# Changing a minibinder against guanylate kinase, variant by variant

The target was guanylate kinase from Eubacteriales, an enzyme that transfers a phosphate from ATP to GMP.

Target sequence: MGRKGLLLVFSGPSGAGKGTICRALLNEIPSLRLSVSATTRPSRSGEIEGKHYFFLKRDVFKKMIEDGQLLEWAEVYGNYYGTPLQYVQKTLAGGNDIILEIDIQGALQVKEKFPEAVLIFIVPPSKSDLKLRLLSRGADAEGEVARRLACVASEMNFAWRYDYIIINDVIDRAVSNAAAIIRAEKSKPGYLEDFLRNFSDEKTSDR

The binder was a minibinder of 73 residues.

Starting sequence: MPFTKELLREFLREQGIRSPSYVSVFAEALASAGSEEEERLIFVEKIIRKLHMPEEEAERLWRAALEYRRRAQ

Computed backbone of the complex, before any changes:
């Protein structure tokens, strides 16, 4: 019963900066890992096996579906995408924390399968700020901005189902808040079971 | 009439799109829309982002979804 890692799930509306926060955390916390999705599509130029995706054969992926080895998956025009369960479990069992950067649908499914998962919802500070970010990044059409804003509004109602919310107004502050959540979660009694047992057994056990 | 989870699942499956993890939240997001225009905007964005579909195809899929819903009633 060694120390097990934390399962961290980052979700939030498009444009909230989830990827940037996750990358900064990975650079700052050596024990932190990022979950790599699996797909059956061929790799594209610049994509690296085990980094961007696990590129699997179709029959392998279908067997993973049948064996329940995916947290979530989809089929789009003959290609499968999903989050491998075994990699997540191995990473946690090895004592490393793991980030899943996935959508709300995936996050709720993960929480159902792993009630101890820590769900973190990243939000922009306002609709106005999000609109400015989208326009400055070259969002081309008024329709694209309108779609993304409507989608954000629809997704905010799900924030109540998350364990934490981080407002990403300044990236360094948002990263600091995410790191604080990780530290706080590692102070829970369930994470410190070995410590508590060893303290209790100190007079009579070898450890 | 909003999309039920079952109607959305059936429609997406007929379009060659199967994803057991997406349908419930997708349906809830659509139900939160205050108008058909908002419903369209949410639907199209979800399709573009989740299914990696070009905008033109996602808009066409929306129109097919409306027709599917209409025929189901």
């Amino acid at each position: 019963m060694g120390r097990k890692g934390l399962l961290l799930v980052f979700s939030g509306p498009s444009g909230a900066g989830k990827g940037t926060i996750c990358r900064a955390l990975l650079n700052e916390i050596p024990s932190l890992r990022l979950s790599v999705s699996a797909t059956t599509r061929p790799s594209r130029s610049g994509e690296i096996e085990g980094k961007h995706y696990f590129f699997l054969k179709r029959d392998v992926f279908k067997k993973m579906i049948e064996d329940g080895q995916l947290l979530e998956w989809a089929e789009v025009y003959g290609n499968y995408y999903g989050t491998p369960l075994q990699y997540v479990q191995k990473t946690l069992a090895g004592g490393n924390d793991i980030i899943l950067e996935i959508d709300i649908q995936g996050a709720l499914q993960v929480k159902e399968k792993f009630p101890e998962a820590v769900l973190i919802f990243i939000v922009p500070p306002s609709k106005s700020d999000l609109k400015l970010r989208l326009l400055s990044r070259g969002a081309d059409a008024e329709g694209e901005v309108a779609r993304r804003l409507a989608c954000v509004a629809s997704e905010m109602n799900f924030a109540w189902r998350y364990d934490y919310i981080i407002i990403n107004d300044v990236i360094d502050r948002a990263v600091s808040n995410a790191a604080a959540i990780i530290r706080a979660e590692k102070s829970k009694p369930g994470y410190l079971e070995d410590f508590l047992r060893n303290f209790s057994d100190e007079k009579t056990s070898d450890r | 009439m909003p999309f039920t989870k079952e109607l959305l699942r059936e429609f997406l499956r007929e379009q060659g799109i199967r994803s057991p993890s997406y349908v419930s939240v997708f349906a809830e997001a659509l139900a939160s829309a205050g108008s058909e225009e908002e419903e369209r905007l949410i639907f199209v964005e979800k399709i573009i982002r989740k299914l990696h579909m070009p905008e033109e195809e996602a808009e066409r899929l929306w129109r097919a979804a409306l027709e599917y819903r209409r025929r189901a009633q």

The site on the target comprised a strand and loop from Trp73 to Tyr77, a mostly helical patch from Asp103 to Gln109, and a helical stretch from Ala146 to Arg161. All structures and outcomes described here came from computation, with no experimental measurement.

Each variant was made from the best design so far and compared with it. The starting design could not be placed reliably on the target.

## 1. Ile42Leu

The predicted effect of Ile42Leu was unfavorable for binding. The change moved the branch point of a hydrophobic side chain in the binder's third helix. Neither version had a reliable pose, so contacts could not explain the result, and the starting design was kept.

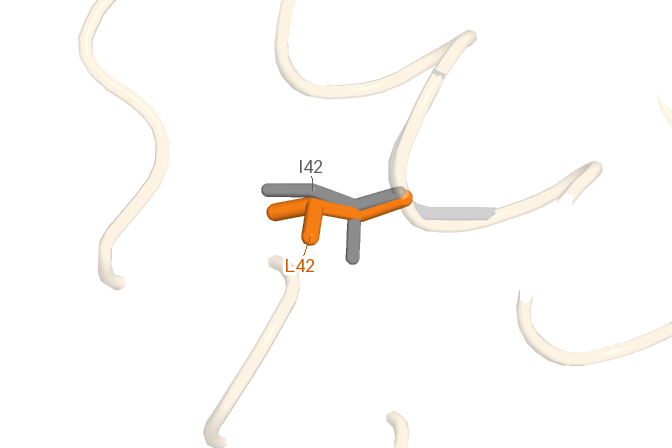
Ile42Leu, with the old binder laid onto the new pose, the old side chain gray and the new one orange; target residues, blue in close-ups, are too distant to appear. Here and below, any dashes link polar atoms that lie close in one sampled model; the discussion ignores those that don't recur across predictions.

## 2. Gly16Ala

The Gly16Ala change was predicted to compromise affinity for the target. Alanine restricts a backbone more than glycine does, which may have mattered in this binder loop. With the placement uncertain before and after, that remained a guess. The change was dropped.

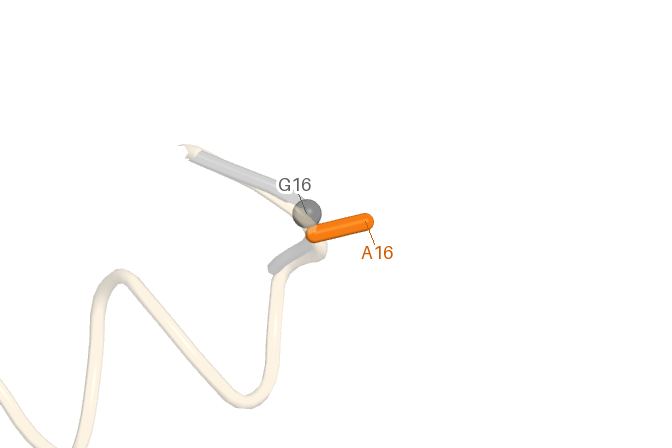
Gly16Ala, with the old binder laid onto the new pose and no target residue near enough to draw.

## 3. Glu28Lys + Leu41Val + Glu45Asp + Arg49Glu

Glu28Lys + Leu41Val + Glu45Asp + Arg49Glu was unfavorable for modelled binding. It reversed a charge in the binder's second helix, and in the third it shortened two side chains and reversed another charge. The binder still found no dependable position, leaving no contacts to interpret. The starting design remained the best design so far.

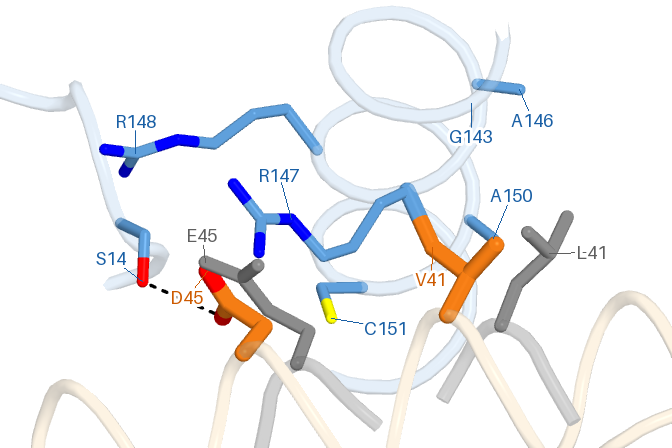
Glu45Asp and Leu41Val, with target residues including Ala146, Arg147, Arg148, Ala150 and Cys151.

## 4. Ser21Gly + Tyr22Phe + Lys50Tyr + His52Arg

For Ser21Gly + Tyr22Phe + Lys50Tyr + His52Arg, the computed effect on binding was favorable. A credible pose now emerged. In the binder's second helix, Gly21 grazed target Gln105 and Gln109, while Phe22 rested against Gln105. Tyr50, in the binder's third helix, lay against target Asp103 and Gln105 and hydrogen-bonded to the latter. Binder Arg52, in the following loop, met target Tyr81.

Tyrosine offers both a broad ring and a hydroxyl, which plausibly suited this polar patch, but no change was tested alone. All four were carried forward.

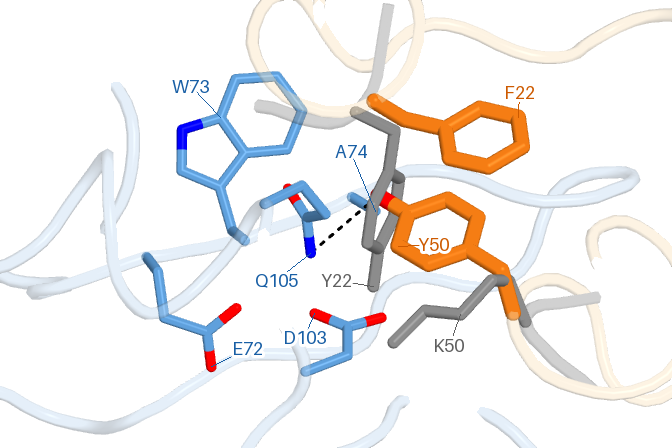
Lys50Tyr and Tyr22Phe, with target Glu72, Trp73, Ala74, Asp103 and Gln105.

## 5. Ile48Lys

The Ile48Lys change left predicted affinity for the target about the same. Isoleucine in the binder's third helix had only brushed target Arg147, and lysine put a positive charge near that positive side chain. There was little packing to lose, and flexible lysine may have limited the repulsion by reaching toward solvent. Isoleucine was retained.

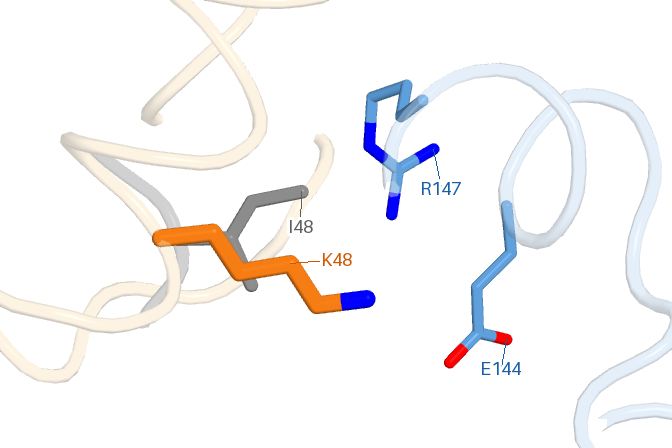
Ile48Lys, with target Glu144 and Arg147.

## 6. Ile42Trp + Arg49Tyr

Ile42Trp + Arg49Tyr was strongly unfavorable for predicted binding. In the binder's third helix, Ile42 had sat against target Ala150. Binder Arg49 had touched target Ser14 and formed a salt bridge with Glu155, though it also lay near the target's like-charged Lys18.

With the aromatic replacements, the pose was no longer reliable. Tryptophan may have been too bulky for a close approach to alanine, and tyrosine may have fitted poorly, but their effects could not be separated. Both were discarded.

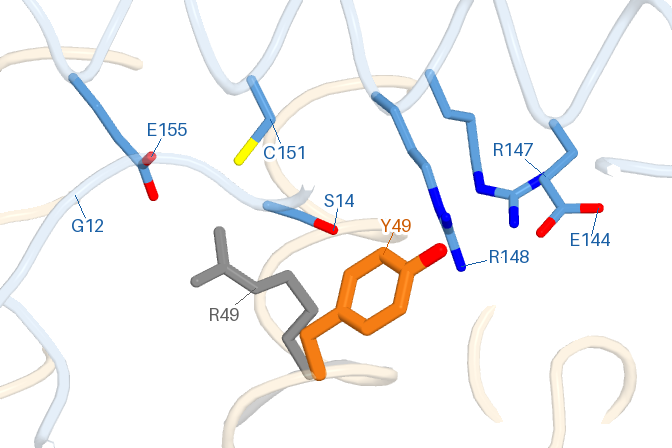
Arg49Tyr, with the variant laid onto the earlier design's pose, among target residues including Ser14, Arg148, Cys151 and Glu155.

## 7. Lys46Met

The predicted effect of Lys46Met was strongly favorable for binding. Lysine in the binder's third helix had leaned on target Cys151 and formed a salt bridge with Glu155, whereas methionine only skimmed Cys151. Elsewhere, binder Arg49 was no longer close to the positive charge of target Lys18, and binder Glu55 stopped packing against target Arg147.

The direct contacts did not explain so large a gain. Relief of the repulsion may have helped, and a salt bridge does not always repay the cost of stripping water from its charges. Met46 joined the best design so far.

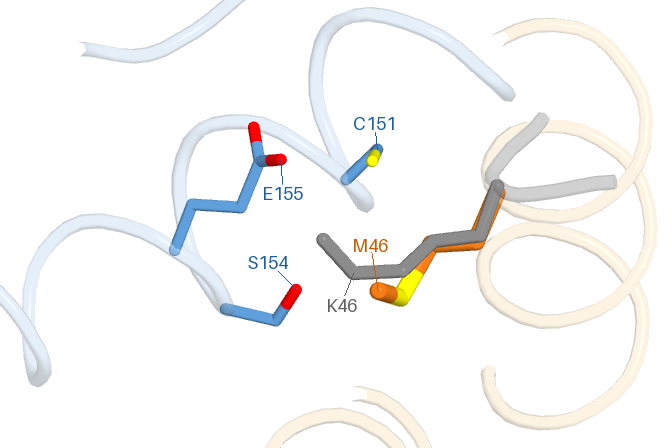
Lys46Met, with target Cys151, Ser154 and Glu155.

## 8. Met53Arg

The Met53Arg change compromised computed affinity for the target. Methionine in this binder loop had packed against target Tyr77, while arginine made only glancing contact with target Glu75, Tyr77 and Gly78. Binder Leu41 also lost its packing against target Ala146. A pliable, nonpolar side chain probably covered the aromatic ring better than a charged one, and methionine stayed.

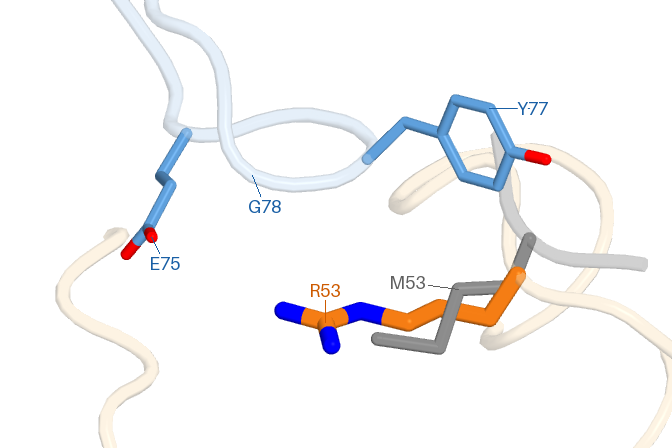
Met53Arg, with target Glu75, Tyr77 and Gly78.

## 9. Ile17Met + Arg18Lys + Phe22Asn + Glu55Asp

Ile17Met + Arg18Lys + Phe22Asn + Glu55Asp was highly unfavorable for modelled binding. In a binder loop, Ile17 had rested on target Tyr77, and Arg18 had made a backbone hydrogen bond to target Glu75. Binder Phe22 had lightly touched target Gln105, and Glu55, in the binder's fourth helix, had formed a salt bridge with target Arg147.

The variant had no trustworthy pose and was set aside. Three of its changes were chemically conservative, but even these alter shape or reach, so none of the four could be singled out.

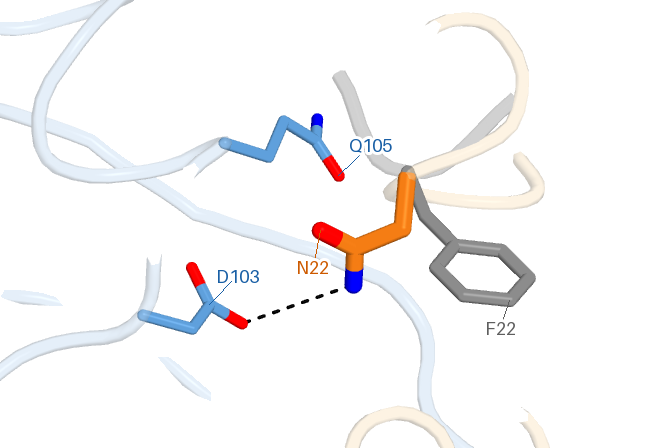
Phe22Asn, with target Asp103 and Gln105.

## 10. Arg18Leu + Ala29Ile + Met46Gln + Glu57Ser

For Arg18Leu + Ala29Ile + Met46Gln + Glu57Ser, the expected effect on binding was very unfavorable. Binder loop position 18 exchanged its backbone hydrogen bond to target Glu75 for packing against Trp73. In the binder's second helix, Ile29 pressed on target Phe158, where alanine had grazed Ser154 and Phe158. Binder Gln46 replaced a faint contact with target Cys151 by a hydrogen bond to Glu155.

In the binder's fourth helix, however, Ser57 gave up the glutamate's packing against target Tyr77. Binder Ile42 also lost its packing with target Ser154, and binder Tyr50 lost a hydrogen bond it had by then formed to target Glu155. The new contacts apparently did not make up for the disturbed ones, and nothing was kept.

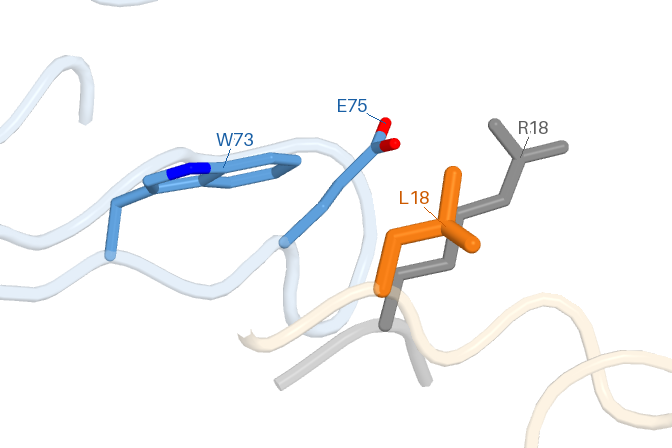
Arg18Leu, with target Trp73 and Glu75.

## 11. Phe22Tyr + Val25Ala + Arg52Ala + Glu57Asp

The Phe22Tyr + Val25Ala + Arg52Ala + Glu57Asp changes severely compromised predicted affinity. Val25, in the binder's second helix, had nestled among target Ile104, Gln105 and Phe158, and binder Arg52 had lain against target Val76 and Tyr81. Binder Phe22 had brushed target Gln105, and binder Glu57 had packed against target Tyr77.

No dependable pose survived. Trimming two packing side chains to alanine was a plausible cause, although the other changes may have contributed. The variant was dropped.

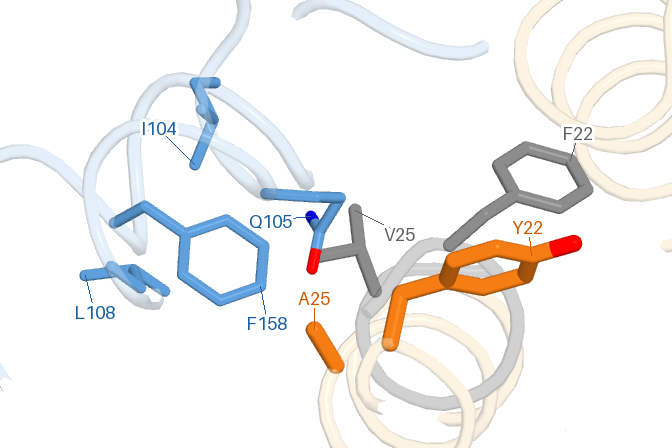
Val25Ala and Phe22Tyr, with target Ile104, Gln105, Leu108 and Phe158.

## 12. Phe22Lys + Tyr50Ser

Phe22Lys + Tyr50Ser was strongly unfavorable for computed binding. Where phenylalanine had made slight contact, binder Lys22 packed against and hydrogen-bonded to target Gln105 and formed a salt bridge with Asp103. Binder Ser50 hydrogen-bonded to target Asp103, but lacked the tyrosine's packing against Asp103 and Gln105 and its bond to Glu155.

Elsewhere, binder Arg18 gained a salt bridge with target Glu75 and a hydrogen bond to Tyr80, and binder Glu57 gained a hydrogen bond to target Tyr77. Binder Ile42 lost its packing against target Ser154. Polar contacts compete with water and may have been worth less than the lost packing. Neither change was adopted.

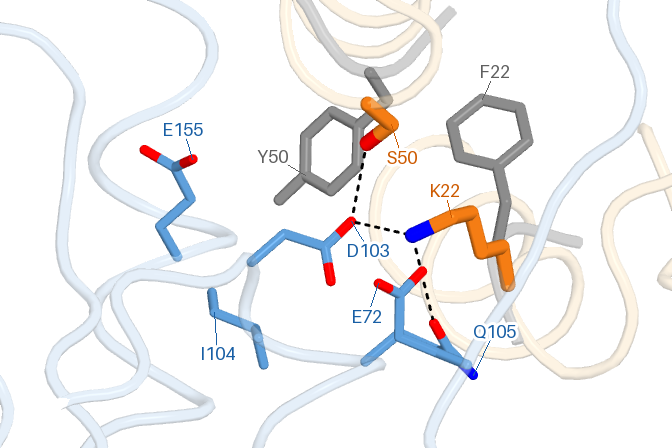
Tyr50Ser and Phe22Lys, with target Glu72, Asp103, Ile104, Gln105 and Glu155.

## 13. Gly21Pro + Glu28Asn + Ser32Pro + Tyr50Arg

The modelled effect of Gly21Pro + Glu28Asn + Ser32Pro + Tyr50Arg was very unfavorable for binding. Along the binder's second helix, Gly21 had skimmed target Gln105 and Gln109, and Ser32 had skimmed target Ser154 and Asn157. Between them, binder Glu28 had packed against target Phe158 and formed a salt bridge with Arg161. Binder Tyr50 had spanned target Asp103, Gln105 and Glu155.

The variant could not be placed with confidence and was discarded. Proline can disrupt a helix, though losing the acid or the aromatic ring could also have been responsible.

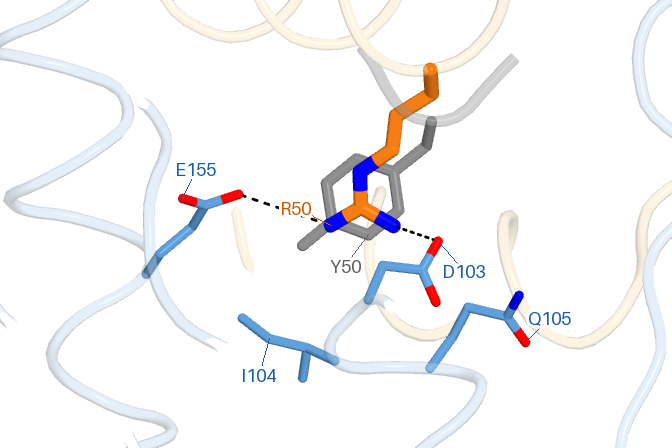
Tyr50Arg, with target Asp103, Ile104, Gln105 and Glu155.

## 14. Arg18Glu + Arg49Ser

The Arg18Glu + Arg49Ser changes boosted predicted affinity for the target. Binder Glu18 kept the loop's hydrogen bond to target Glu75, as a bond through the backbone can survive a charge reversal. In the binder's third helix, Ser49 made no lasting target contact, giving up the arginine's packing with target Ser14 and salt bridge with Glu155. Binder Ser19 also stopped packing against target Ala74.

These contacts did not account for the improvement, and neither change could be credited alone. Both entered the best design so far.

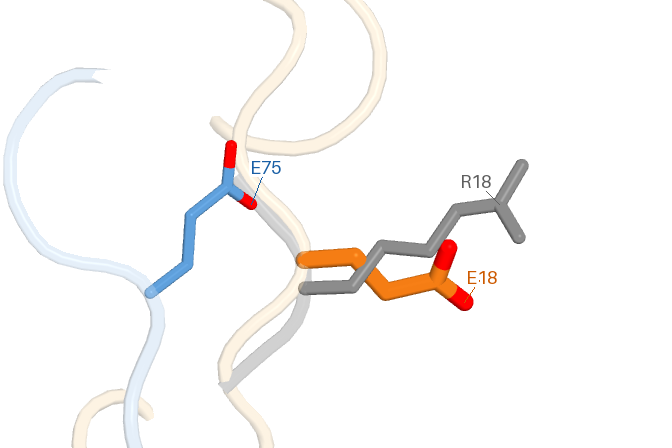
Arg18Glu, with target Glu75.

## 15. Glu28Asp + Glu45Asn

Glu28Asp + Glu45Asn was predicted to be highly unfavorable for binding. Binder Asp28 preserved the packing against target Phe158 and the salt bridge with Arg161. Asn45, in the binder's third helix, still lay against target Arg147, Arg148 and Cys151, but the neutral amide lost the salt bridges to the arginines. That loss seemed the likelier cause, although a cost from shortening binder position 28 was not excluded. Both glutamates stayed.

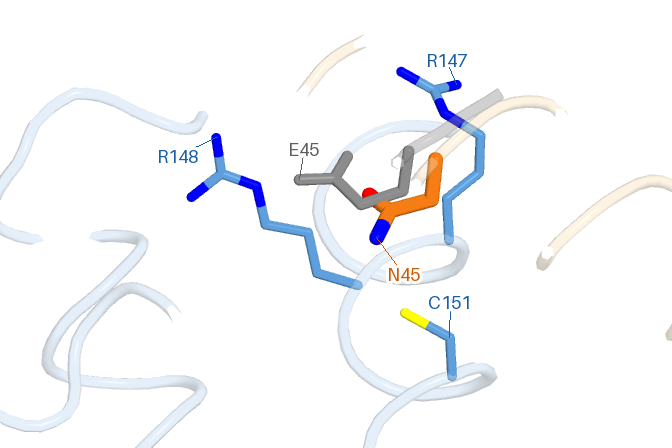
Glu45Asn, with target Arg147, Arg148 and Cys151.

## 16. Val25Phe + Leu51Ala + Met53Tyr + Pro54Ser

For Val25Phe + Leu51Ala + Met53Tyr + Pro54Ser, the computed effect on binding was strongly unfavorable. Binder Phe25 added target Ile104 to the valine's contacts with Gln105 and Phe158. At the end of the binder's third helix, Ala51 touched target Val76 but lacked the leucine's backbone-to-backbone hydrogen bond with Tyr77. In the next binder loop, Tyr53 still packed against target Tyr77, while Ser54 lost the proline's contact with it.

Binder Ser19 regained packing with target Ala74, and binder Ala29 and Ser32 gained hydrogen bonds to target Ser154. Lost were the hydrogen bonds from binder Ser19 to target Glu75 and from binder Phe22 to target Gln105, along with binder Tyr50's packing against Gln105. Such scattered differences suggested that the binder had shifted into a poorer fit. The variant was not kept.

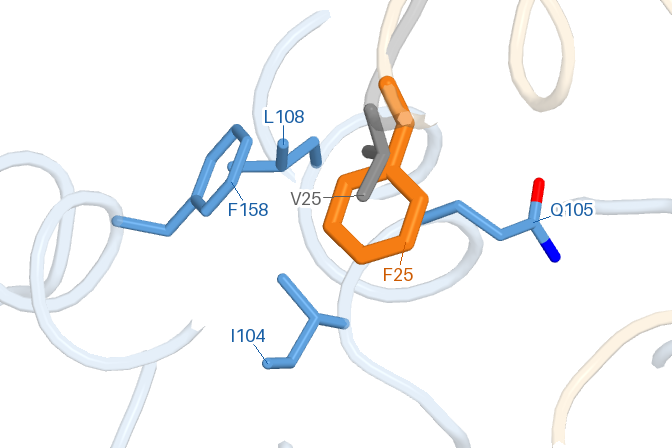
Val25Phe, with target Ile104, Gln105, Leu108 and Phe158.

## 17. Ser32Asn + Tyr50Glu

The Ser32Asn + Tyr50Glu changes sharply compromised expected affinity. Binder Asn32, like serine, only grazed target Ser154 and Asn157. Binder Glu50 replaced the tyrosine's packing and hydrogen bond with a negative charge near the acidic target residues Asp103 and Glu155. Binder Ala29 gained a backbone hydrogen bond to target Ser154, while binder Phe22 lost its own to target Gln105. Repulsion and the missing ring offered the likeliest explanation, though the changes were not separated. Both were rejected.

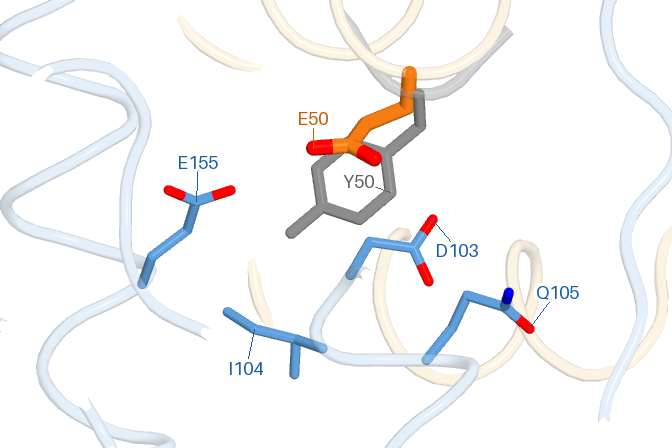
Tyr50Glu, with target Asp103, Ile104, Gln105 and Glu155.

## The resulting design

The best design overall was variant 14, carrying Arg18Glu + Ser21Gly + Tyr22Phe + Lys46Met + Arg49Ser + Lys50Tyr + His52Arg. Its predicted binding was far better than that of the start, and its interface was modelled with confidence.

Final sequence: MPFTKELLREFLREQGIESPGFVSVFAEALASAGSEEEERLIFVEMIISYLRMPEEEAERLWRAALEYRRRAQ

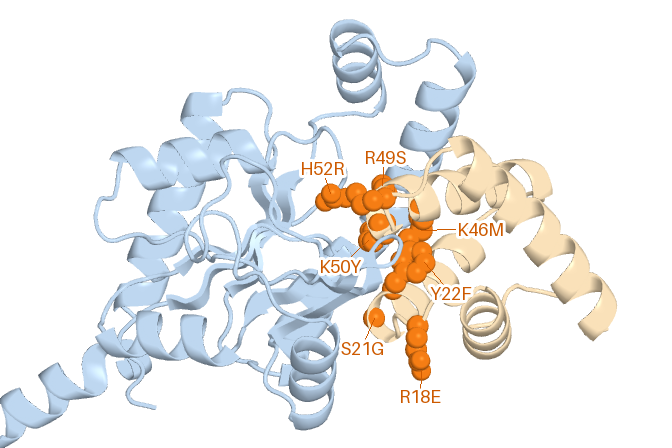
The final complex, with the target pale blue, the binder pale orange and the side chains that differ from the start as orange spheres.

## What this target wants from a binder

The predictions favored tyrosine at binder position 50, packing against target Asp103 and Gln105 and hydrogen-bonding to Glu155. Variants with serine, arginine or glutamate there fared far worse, always alongside other changes.

Along the target's helical stretch, they favored acids facing arginines: binder Glu45 with target Arg147 and Arg148, binder Glu55 with target Arg147, and binder Glu28 with target Arg161. Medium-sized aliphatic side chains supplied the nearby packing, namely binder Val25, Leu41, Ile42 and Val44. Methionine in place of lysine at binder position 46 was the only gain traced to a single change.

At the target's strand and loop, the favored design held Glu75 through hydrogen bonds from binder Glu18 and Ser19, and rested binder Pro20 on target Trp73 and binder Arg52 on target Val76. It engaged target Tyr77 through the backbone of binder Leu51 and the nonpolar side chains of Met53 and Pro54.

The predictions argued against arginine at binder position 53. Less directly, they argued against removing the charge at position 45, placing large aromatics at 42 and 49 together, or adding prolines to the second helix. They also discouraged trading established packing for extra polar contacts, since an added salt bridge or hydrogen bond was no assurance of better predicted binding.